Biochemist: The target is a histidine phosphatase family protein from a Saprospiraceae bacterium.
Target sequence: MQKLIFVVRHAKSSWESPLKDLDRPLNDRGIRTAPIMAALFKDLILGPTLVISSPANRAFSTAKVFHAECQLEEPIKVVNDLYFGDEESYLESIRKVADKFRTVALFGHNPKVEDFSARVVNGYTGNVPTCAIMSFISEVNEWKEVDWSTIQYNKHYFPKELE
Starting binder sequence: HHHFHFDLEDDDASDEMQGIGQILDKIMEAKDKKDEEAAVKAAKEFLKEAEKMSEGLRRHLRAYLERLFRESKDKDDKRIFIFLYDKVADLDQ
Every structure and every verdict on binding below is computed; none of it was measured in the laboratory.

Biochemist: The first round makes two replacements in the binder, K to L at position 31 and A to E at position 43. K31, in helix 1, packs on the target's L19, and A43, in helix 2, packs on its P18. Where does this variant land relative to the running best, which is still the starting design?

Structural biologist: Far below it, by prediction, so neither replacement is kept. The model settles on no reliable placement, leaving no new contacts to read. A charged, longer side chain facing P18 may be part of the trouble, but the pair can't be separated.

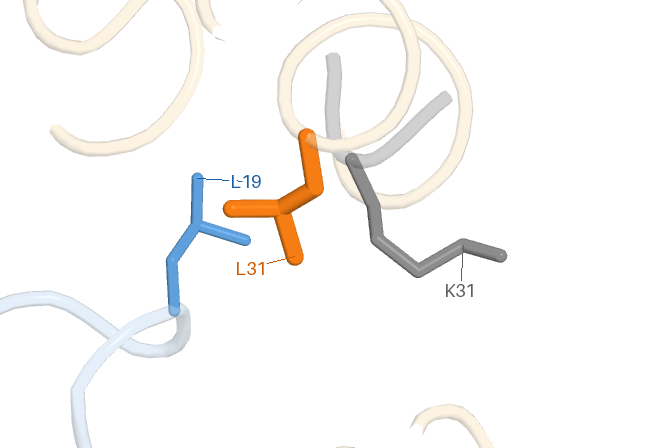
K31L in orange over the old lysine in gray, with the target's L19 in blue. Dashes in these pictures mark polar contacts in a single prediction; the discussion ignores those that don't recur across predictions.

Biochemist: Next come I to Q at position 82 and F to Y at position 83, neighbours in helix 4. I82 packs on the target's Y83 and H109. F83 reaches W15, E16, S17, P18, D21 and R24. Is the pair expected to increase the binder's affinity for the target?

Structural biologist: No; a large decrease is expected, and the starting design stands. Again there is no trustworthy pose. Glutamine is polar where isoleucine was greasy, which may hurt at position 82, but this round alone can't say which replacement matters.

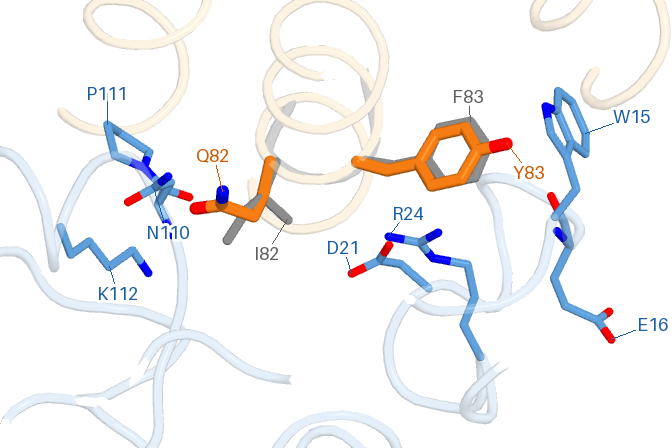
I82Q and F83Y modelled in the earlier pose, near the target's W15, D21, R24 and P111.

Biochemist: Now K to N at position 78 and I to M at position 80, both in helix 4. K78 packs on the target's F84 and hydrogen-bonds to its backbone, while I80 packs on L19. What's the predicted binding verdict?

Structural biologist: Unfavorable: much weaker binding is predicted, and both are dropped. The complex isn't placed with confidence. Asparagine is shorter than lysine and uncharged, so it may fail to keep the F84 contacts; methionine is still hydrophobic. That is only a guess at how the blame divides.

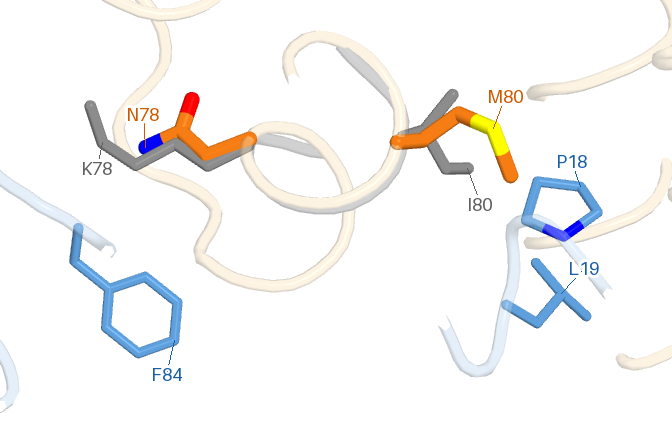
K78N and I80M modelled in the earlier pose, beside the target's P18, L19 and F84.

Biochemist: The next round returns to I82, packed on the target's Y83 and H109, and makes it R. It also changes D90, further along helix 4, to Q; D90 forms a salt bridge with the target's K12. Are these predicted to be favourable or unfavourable for binding?

Structural biologist: Unfavourable, and strongly so; the starting design remains the running best. No dependable pose emerges. Arginine brings charge to a hydrophobic contact, and glutamine can't form D90's salt bridge, so either could contribute.

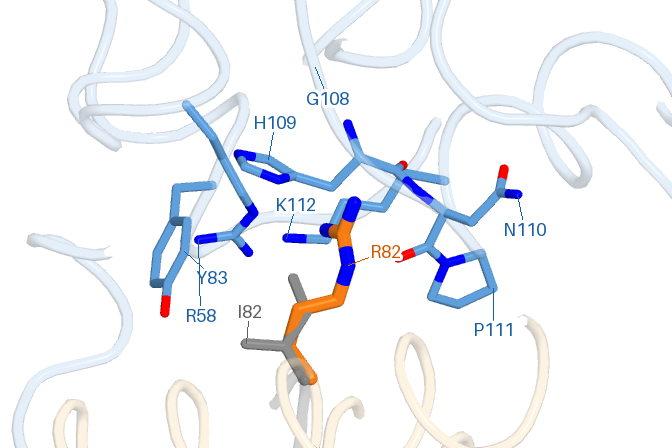
I82R modelled in the earlier pose, with the target's Y83, H109 and P111 among the residues drawn.

Biochemist: Two charge reversals follow: E to R at position 36 and R to E at position 70. E36, in helix 2, hydrogen-bonds to the target's S17 and pairs with K20. R70, in helix 3, forms salt bridges with D86, E87 and D115. Could they cost the binder some of its predicted grip?

Structural biologist: Yes, the grip is predicted to loosen greatly, and neither is kept. The pose is unreliable. Like charges would now face each other at both sites, a probable cause, though the round doesn't weigh one against the other.

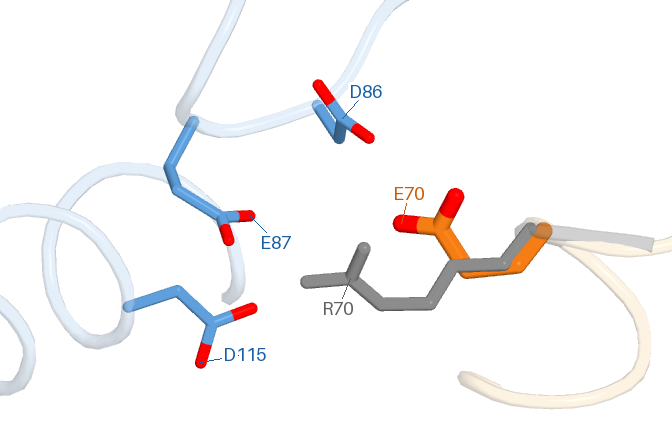
R70E modelled in the earlier pose, facing the target's D86, E87 and D115.

Biochemist: D to E at position 86 now joins Q to E at position 93. D86, in helix 4, forms salt bridges with the target's R9 and R24. Q93, in the loop at the chain's end, only grazes R9 and P129. Where is the variant predicted to land relative to the running best?

Structural biologist: Above it, by a plain margin, so both replacements are carried forward. E86 pairs with R24 and R58 and hydrogen-bonds to H10, though it gives up R9 and sits near the like-charged D21. E93 gains a salt bridge with K12. Acids suit this basic patch, and the two probably help together, in unknown shares.

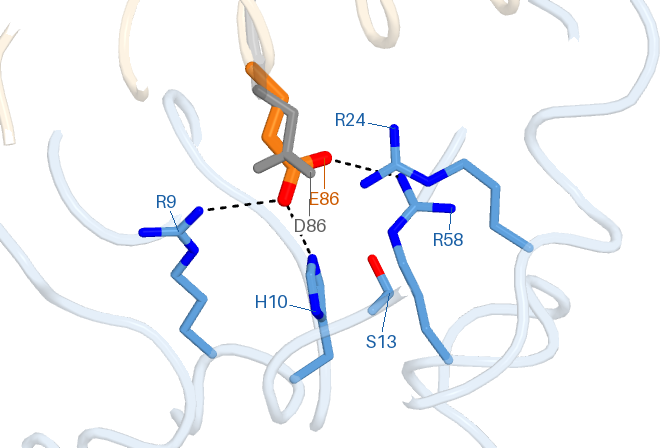
D86E beside the target's R9, H10, R24 and R58.

Biochemist: On that new running best, E36 becomes P and D90 becomes N. E36 still holds the target's S17 and K20, whereas D90 now has only slight contact with K12. Is this expected to increase affinity?

Structural biologist: No; a large decrease is expected, and both are set aside. No firm pose is found. Proline fits poorly inside a helix and carries no charge to pair with K20, so it is the likelier culprit, without proof from this pair.

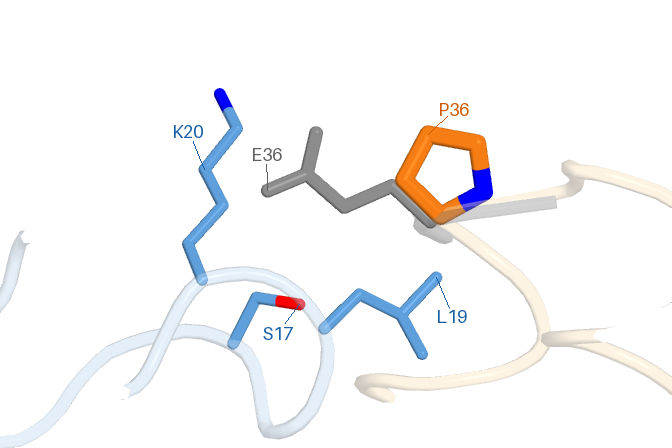
E36P modelled in the earlier pose, near the target's S17, L19 and K20.

Biochemist: Here F to Y at position 83 is tried alone. The phenylalanine packs on the target's W15, E16, S17, P18, D21 and R24. What's the predicted verdict?

Structural biologist: Indifferent: no real change is predicted, and F83 stays in the running best. Y83 hydrogen-bonds to the backbone of W15 and E16 and still packs on S17, P18, D21 and R24. Against that, the binder's V40, K44 and K87 all lose their packing on W15. The gains and losses may cancel. It also shifts suspicion for the earlier I82Q and F83Y pair towards I82Q.

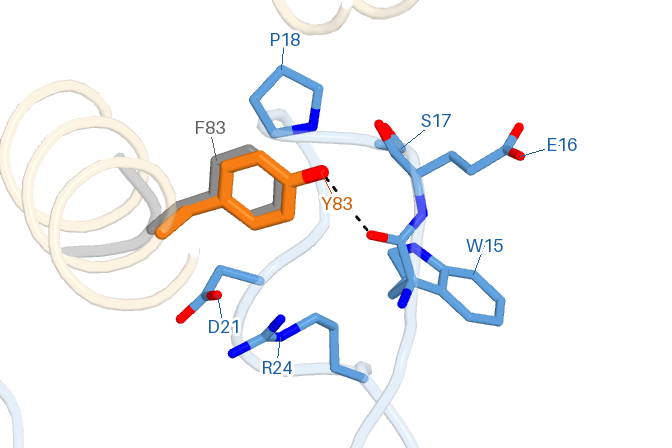
F83Y among the target's W15, E16, S17, P18, D21 and R24.

Biochemist: The same phenylalanine, with the same target neighbours, is now replaced by V. Is F to V at position 83 predicted to be favourable or unfavourable for binding?

Structural biologist: Unfavourable, by a wide margin, so F83 stays. The model no longer places the complex confidently. Valine is hydrophobic too, but smaller and not aromatic; since tyrosine holds level, the ring is probably what this pocket needs.

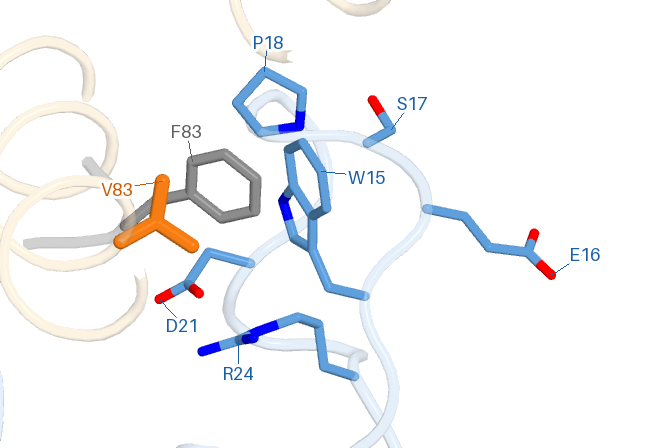
F83V near the target's W15, P18, D21 and R24.

Biochemist: E to Q at position 66 is paired with E to A at position 86. E66, in helix 3, packs on the target's P111 with the like-charged D115 nearby. E86 holds H10, R24 and R58. Could the pair cost the binder some of its predicted grip?

Structural biologist: Yes, a great deal of it, by prediction, and both are rejected. Q66 keeps P111 and gains a hydrogen bond to D115, yet A86 has only a faint touch on R24. The binder's R70 also loses its bridge to the target's D86. Losing the acid at position 86 looks the more damaging change, though the two were made together.

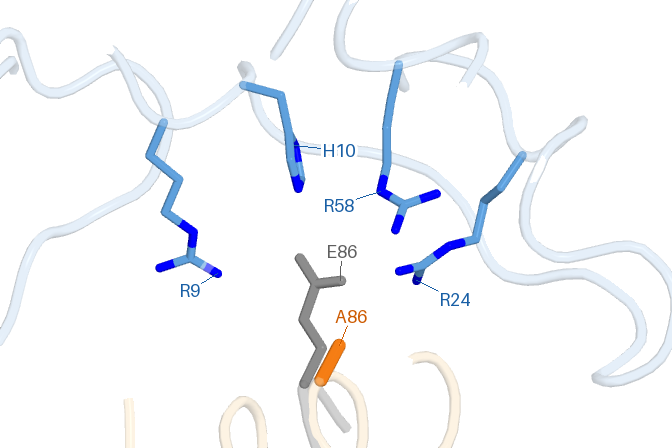
E86A beside the target's R9, H10, R24 and R58.

Biochemist: E86 is changed again, this time to V, along with R to E at position 79. R79, in helix 4, packs on the target's L22, Y83 and F84; E86 has its basic partners as before. Where is this variant predicted to land?

Structural biologist: Far below the running best, which is unchanged. No confident placement survives. Valine can't form E86's salt bridges, a likely part of the loss, while the share due to R79E is unclear.

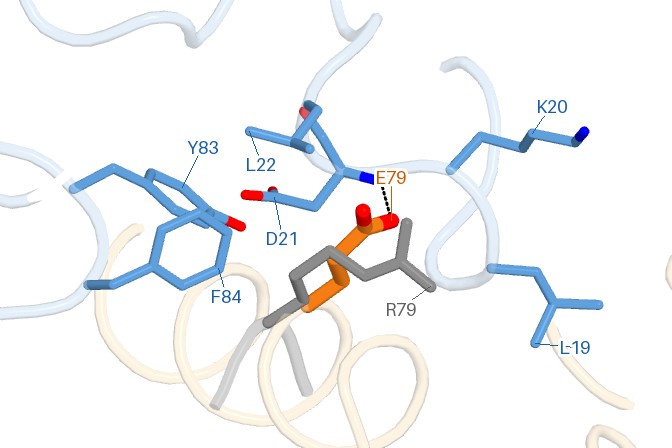
R79E near the target's L22, Y83 and F84.

Biochemist: F to L at position 69 and K to E at position 78 come next. F69, in helix 3, packs on the target's F84 and K112. K78 also packs on F84 and hydrogen-bonds to its backbone. Is an increase in affinity expected?

Structural biologist: No; a large decrease is expected, and neither is kept. L69 packs on P111 instead, and E78 barely meets F84. The binder's D90 gains a salt bridge with R9, but that evidently doesn't compensate. Weakened contact with F84 from both positions is a plausible reason.

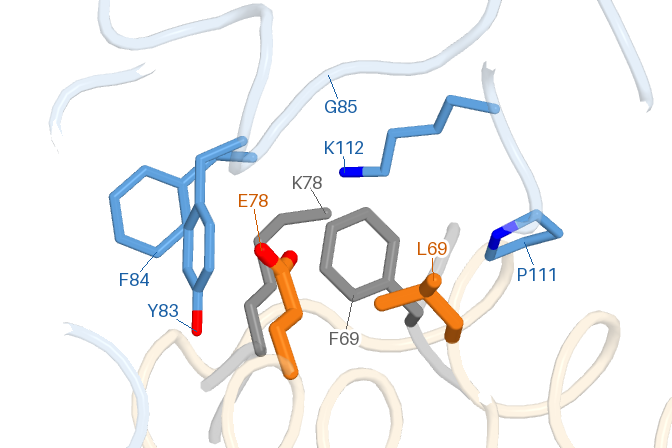
F69L and K78E around the target's F84, P111 and K112.

Biochemist: E36, with its hydrogen bond to the target's S17 and salt bridge to K20, is replaced by F, with nothing else altered. What's the predicted verdict?

Structural biologist: Unfavorable: much weaker binding is predicted, so E36 stays. F36 packs on L19 and K20 but has neither the bond to S17 nor the salt bridge. Hydrophobic contact seems a poor exchange for a charge opposite a lysine.

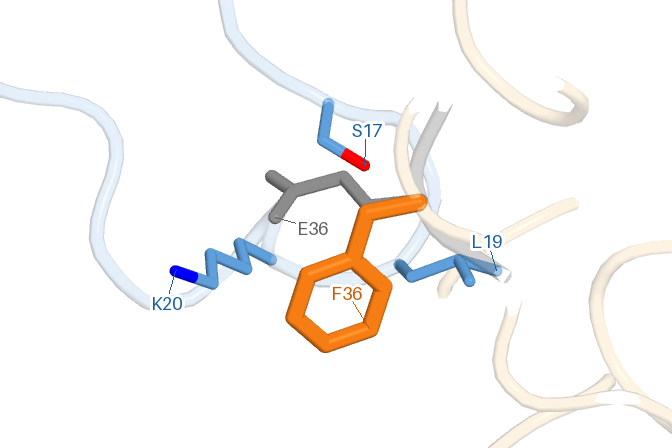
E36F beside the target's S17, L19 and K20.

Biochemist: Another single replacement, K to L at position 87 in helix 4. The lysine packs on the target's W15 but sits close to R24, which is also positive. Is it predicted to be favourable or unfavourable?

Structural biologist: Favourable, by a large margin, and L87 is carried forward. It still packs on W15, without a positive charge near R24; that relief, plus a hydrophobic side chain against tryptophan, probably explains the gain. Elsewhere, the binder's D90 bridges R9 and E86 bonds to H109, while K78 loses its bond to the backbone of F84.

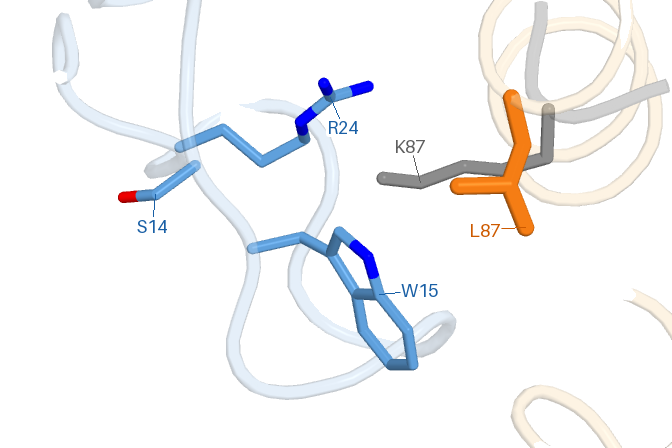
K87L with the target's S14, W15 and R24.

Biochemist: R79 returns, packed on the target's L22, Y83 and F84, and becomes M. Could that cost the binder some of its predicted grip?

Structural biologist: No, the grip is predicted to stay about as before, and R79 is retained. M79 packs on the same three residues, so the positive charge seems to matter little here. A few contacts elsewhere fade, including E86 with H109, without a clear effect.

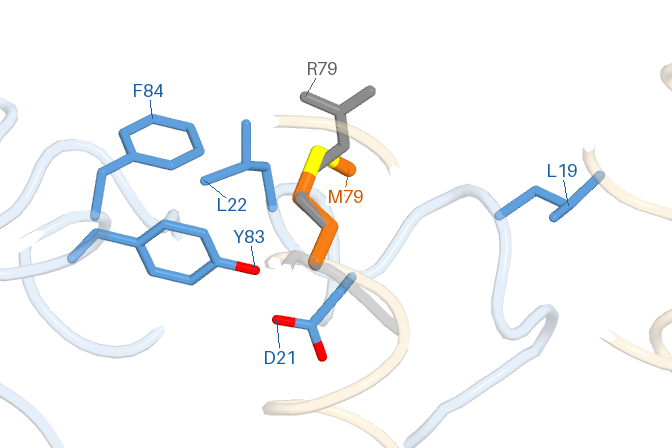
R79M against the target's L22, Y83 and F84.

Biochemist: Both I82 and F83 are now cut down, to A and G. I82 packs on the target's Y83 and H109, and F83 on W15, P18, D21 and R24. Where does the prediction put this variant?

Structural biologist: Far below the running best, so both originals stay. A82 only brushes N110, P111 and K112, G83 scarcely meets W15, and the whole pose shifts. Two hydrophobic side chains shrink at once, a likely cause, with the shares unresolved.

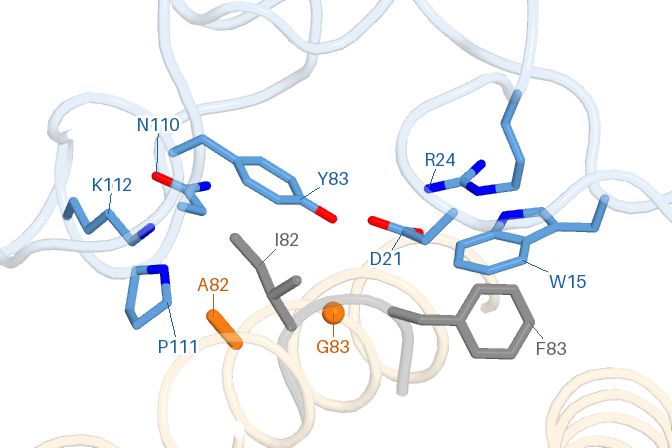
I82A and F83G near the target's W15, R24, Y83 and P111.

Biochemist: A to Q at position 89 is joined by D to A at position 90, near the end of helix 4. A89 has no steady contact with the target, while D90 forms a salt bridge with R9. Is the pair expected to increase affinity?

Structural biologist: Yes, a plain increase is expected, and both are carried forward. Q89 hydrogen-bonds to R9, N110 and E114, while A90 only skims W15. The new polar contacts probably outweigh the lost salt bridge, but what D90A does alone is unknown.

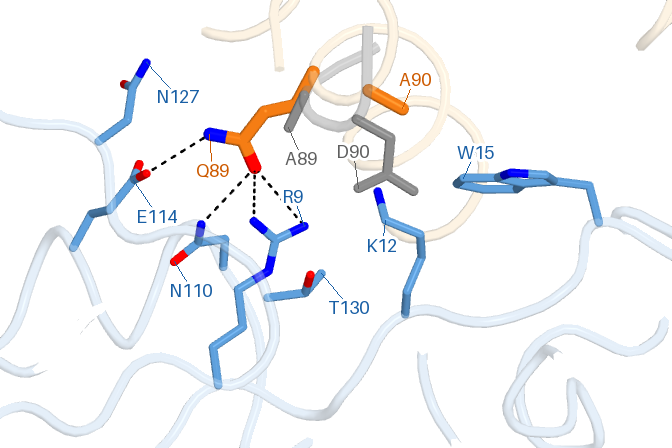
A89Q and D90A beside the target's R9, W15, N110 and E114.

Biochemist: On this running best, V to T at position 40 accompanies R to N at position 79. V40, in helix 2, packs on the target's S17; R79 packs on L22 and Y83. What's the predicted verdict?

Structural biologist: Indifferent: no real change is predicted, and neither is adopted. T40 makes light contact with S17 and P18. N79 packs on Y83 and hydrogen-bonds to it, but loses L22. E36 also drops its contacts with S17, so the contacts alone don't explain why the result holds level.

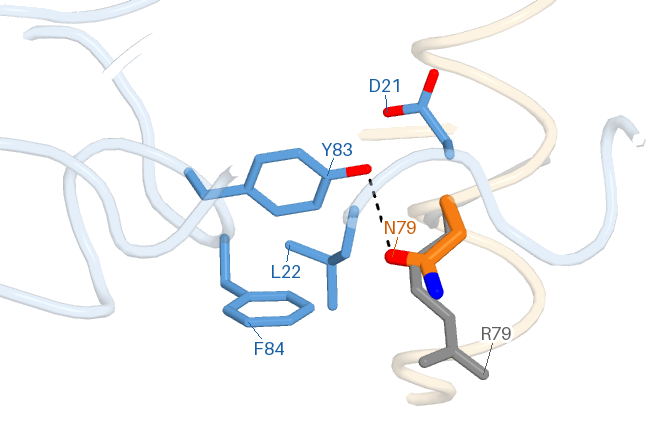
R79N near the target's L22, Y83 and F84.

Biochemist: Which design finishes as the overall best?

Structural biologist: The one carrying D86E, Q93E, K87L, A89Q and D90A, predicted to bind far better than the starting design.
Final binder sequence: HHHFHFDLEDDDASDEMQGIGQILDKIMEAKDKKDEEAAVKAAKEFLKEAEKMSEGLRRHLRAYLERLFRESKDKDDKRIFIFLYELVQALDE

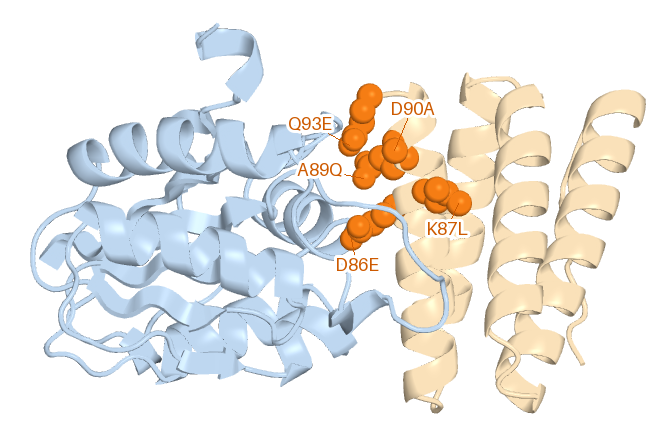
The whole final complex, target in pale blue and binder in pale orange, with the side chains that differ from the start as orange spheres.

Biochemist: So what does this target want from a binder?

Structural biologist: The predictions favor an aromatic ring at position 83, set among the target's W15, P18, D21 and R24: tyrosine matches phenylalanine, and valine alone fails badly. They favor a hydrophobic residue at 87 against W15, with no positive charge near R24. Position 36 wants its glutamate, facing S17 and K20; phenylalanine alone does badly, and arginine and proline fell in pairs.

Other lessons are less certain because replacements came together. Glutamate at 86 suits H10, R24 and R58, and both uncharged substitutes fell in company. Isoleucine at 82 looks worth keeping, since Q, R and A all fell in pairs. The same caution covers K78 and F69 at F84, and R70 opposite the acids D86, E87 and D115. Glutamine at 89 and glutamate at 93 arrived in successful pairs, so they are promising rather than proven.

Position 79 is more forgiving: methionine holds level, as does asparagine alongside V40T. What to avoid, then, is shrinking the ring at 83, taking the acid from 36, and, more tentatively, putting polar or charged groups at 82 or reversing the charge at 70.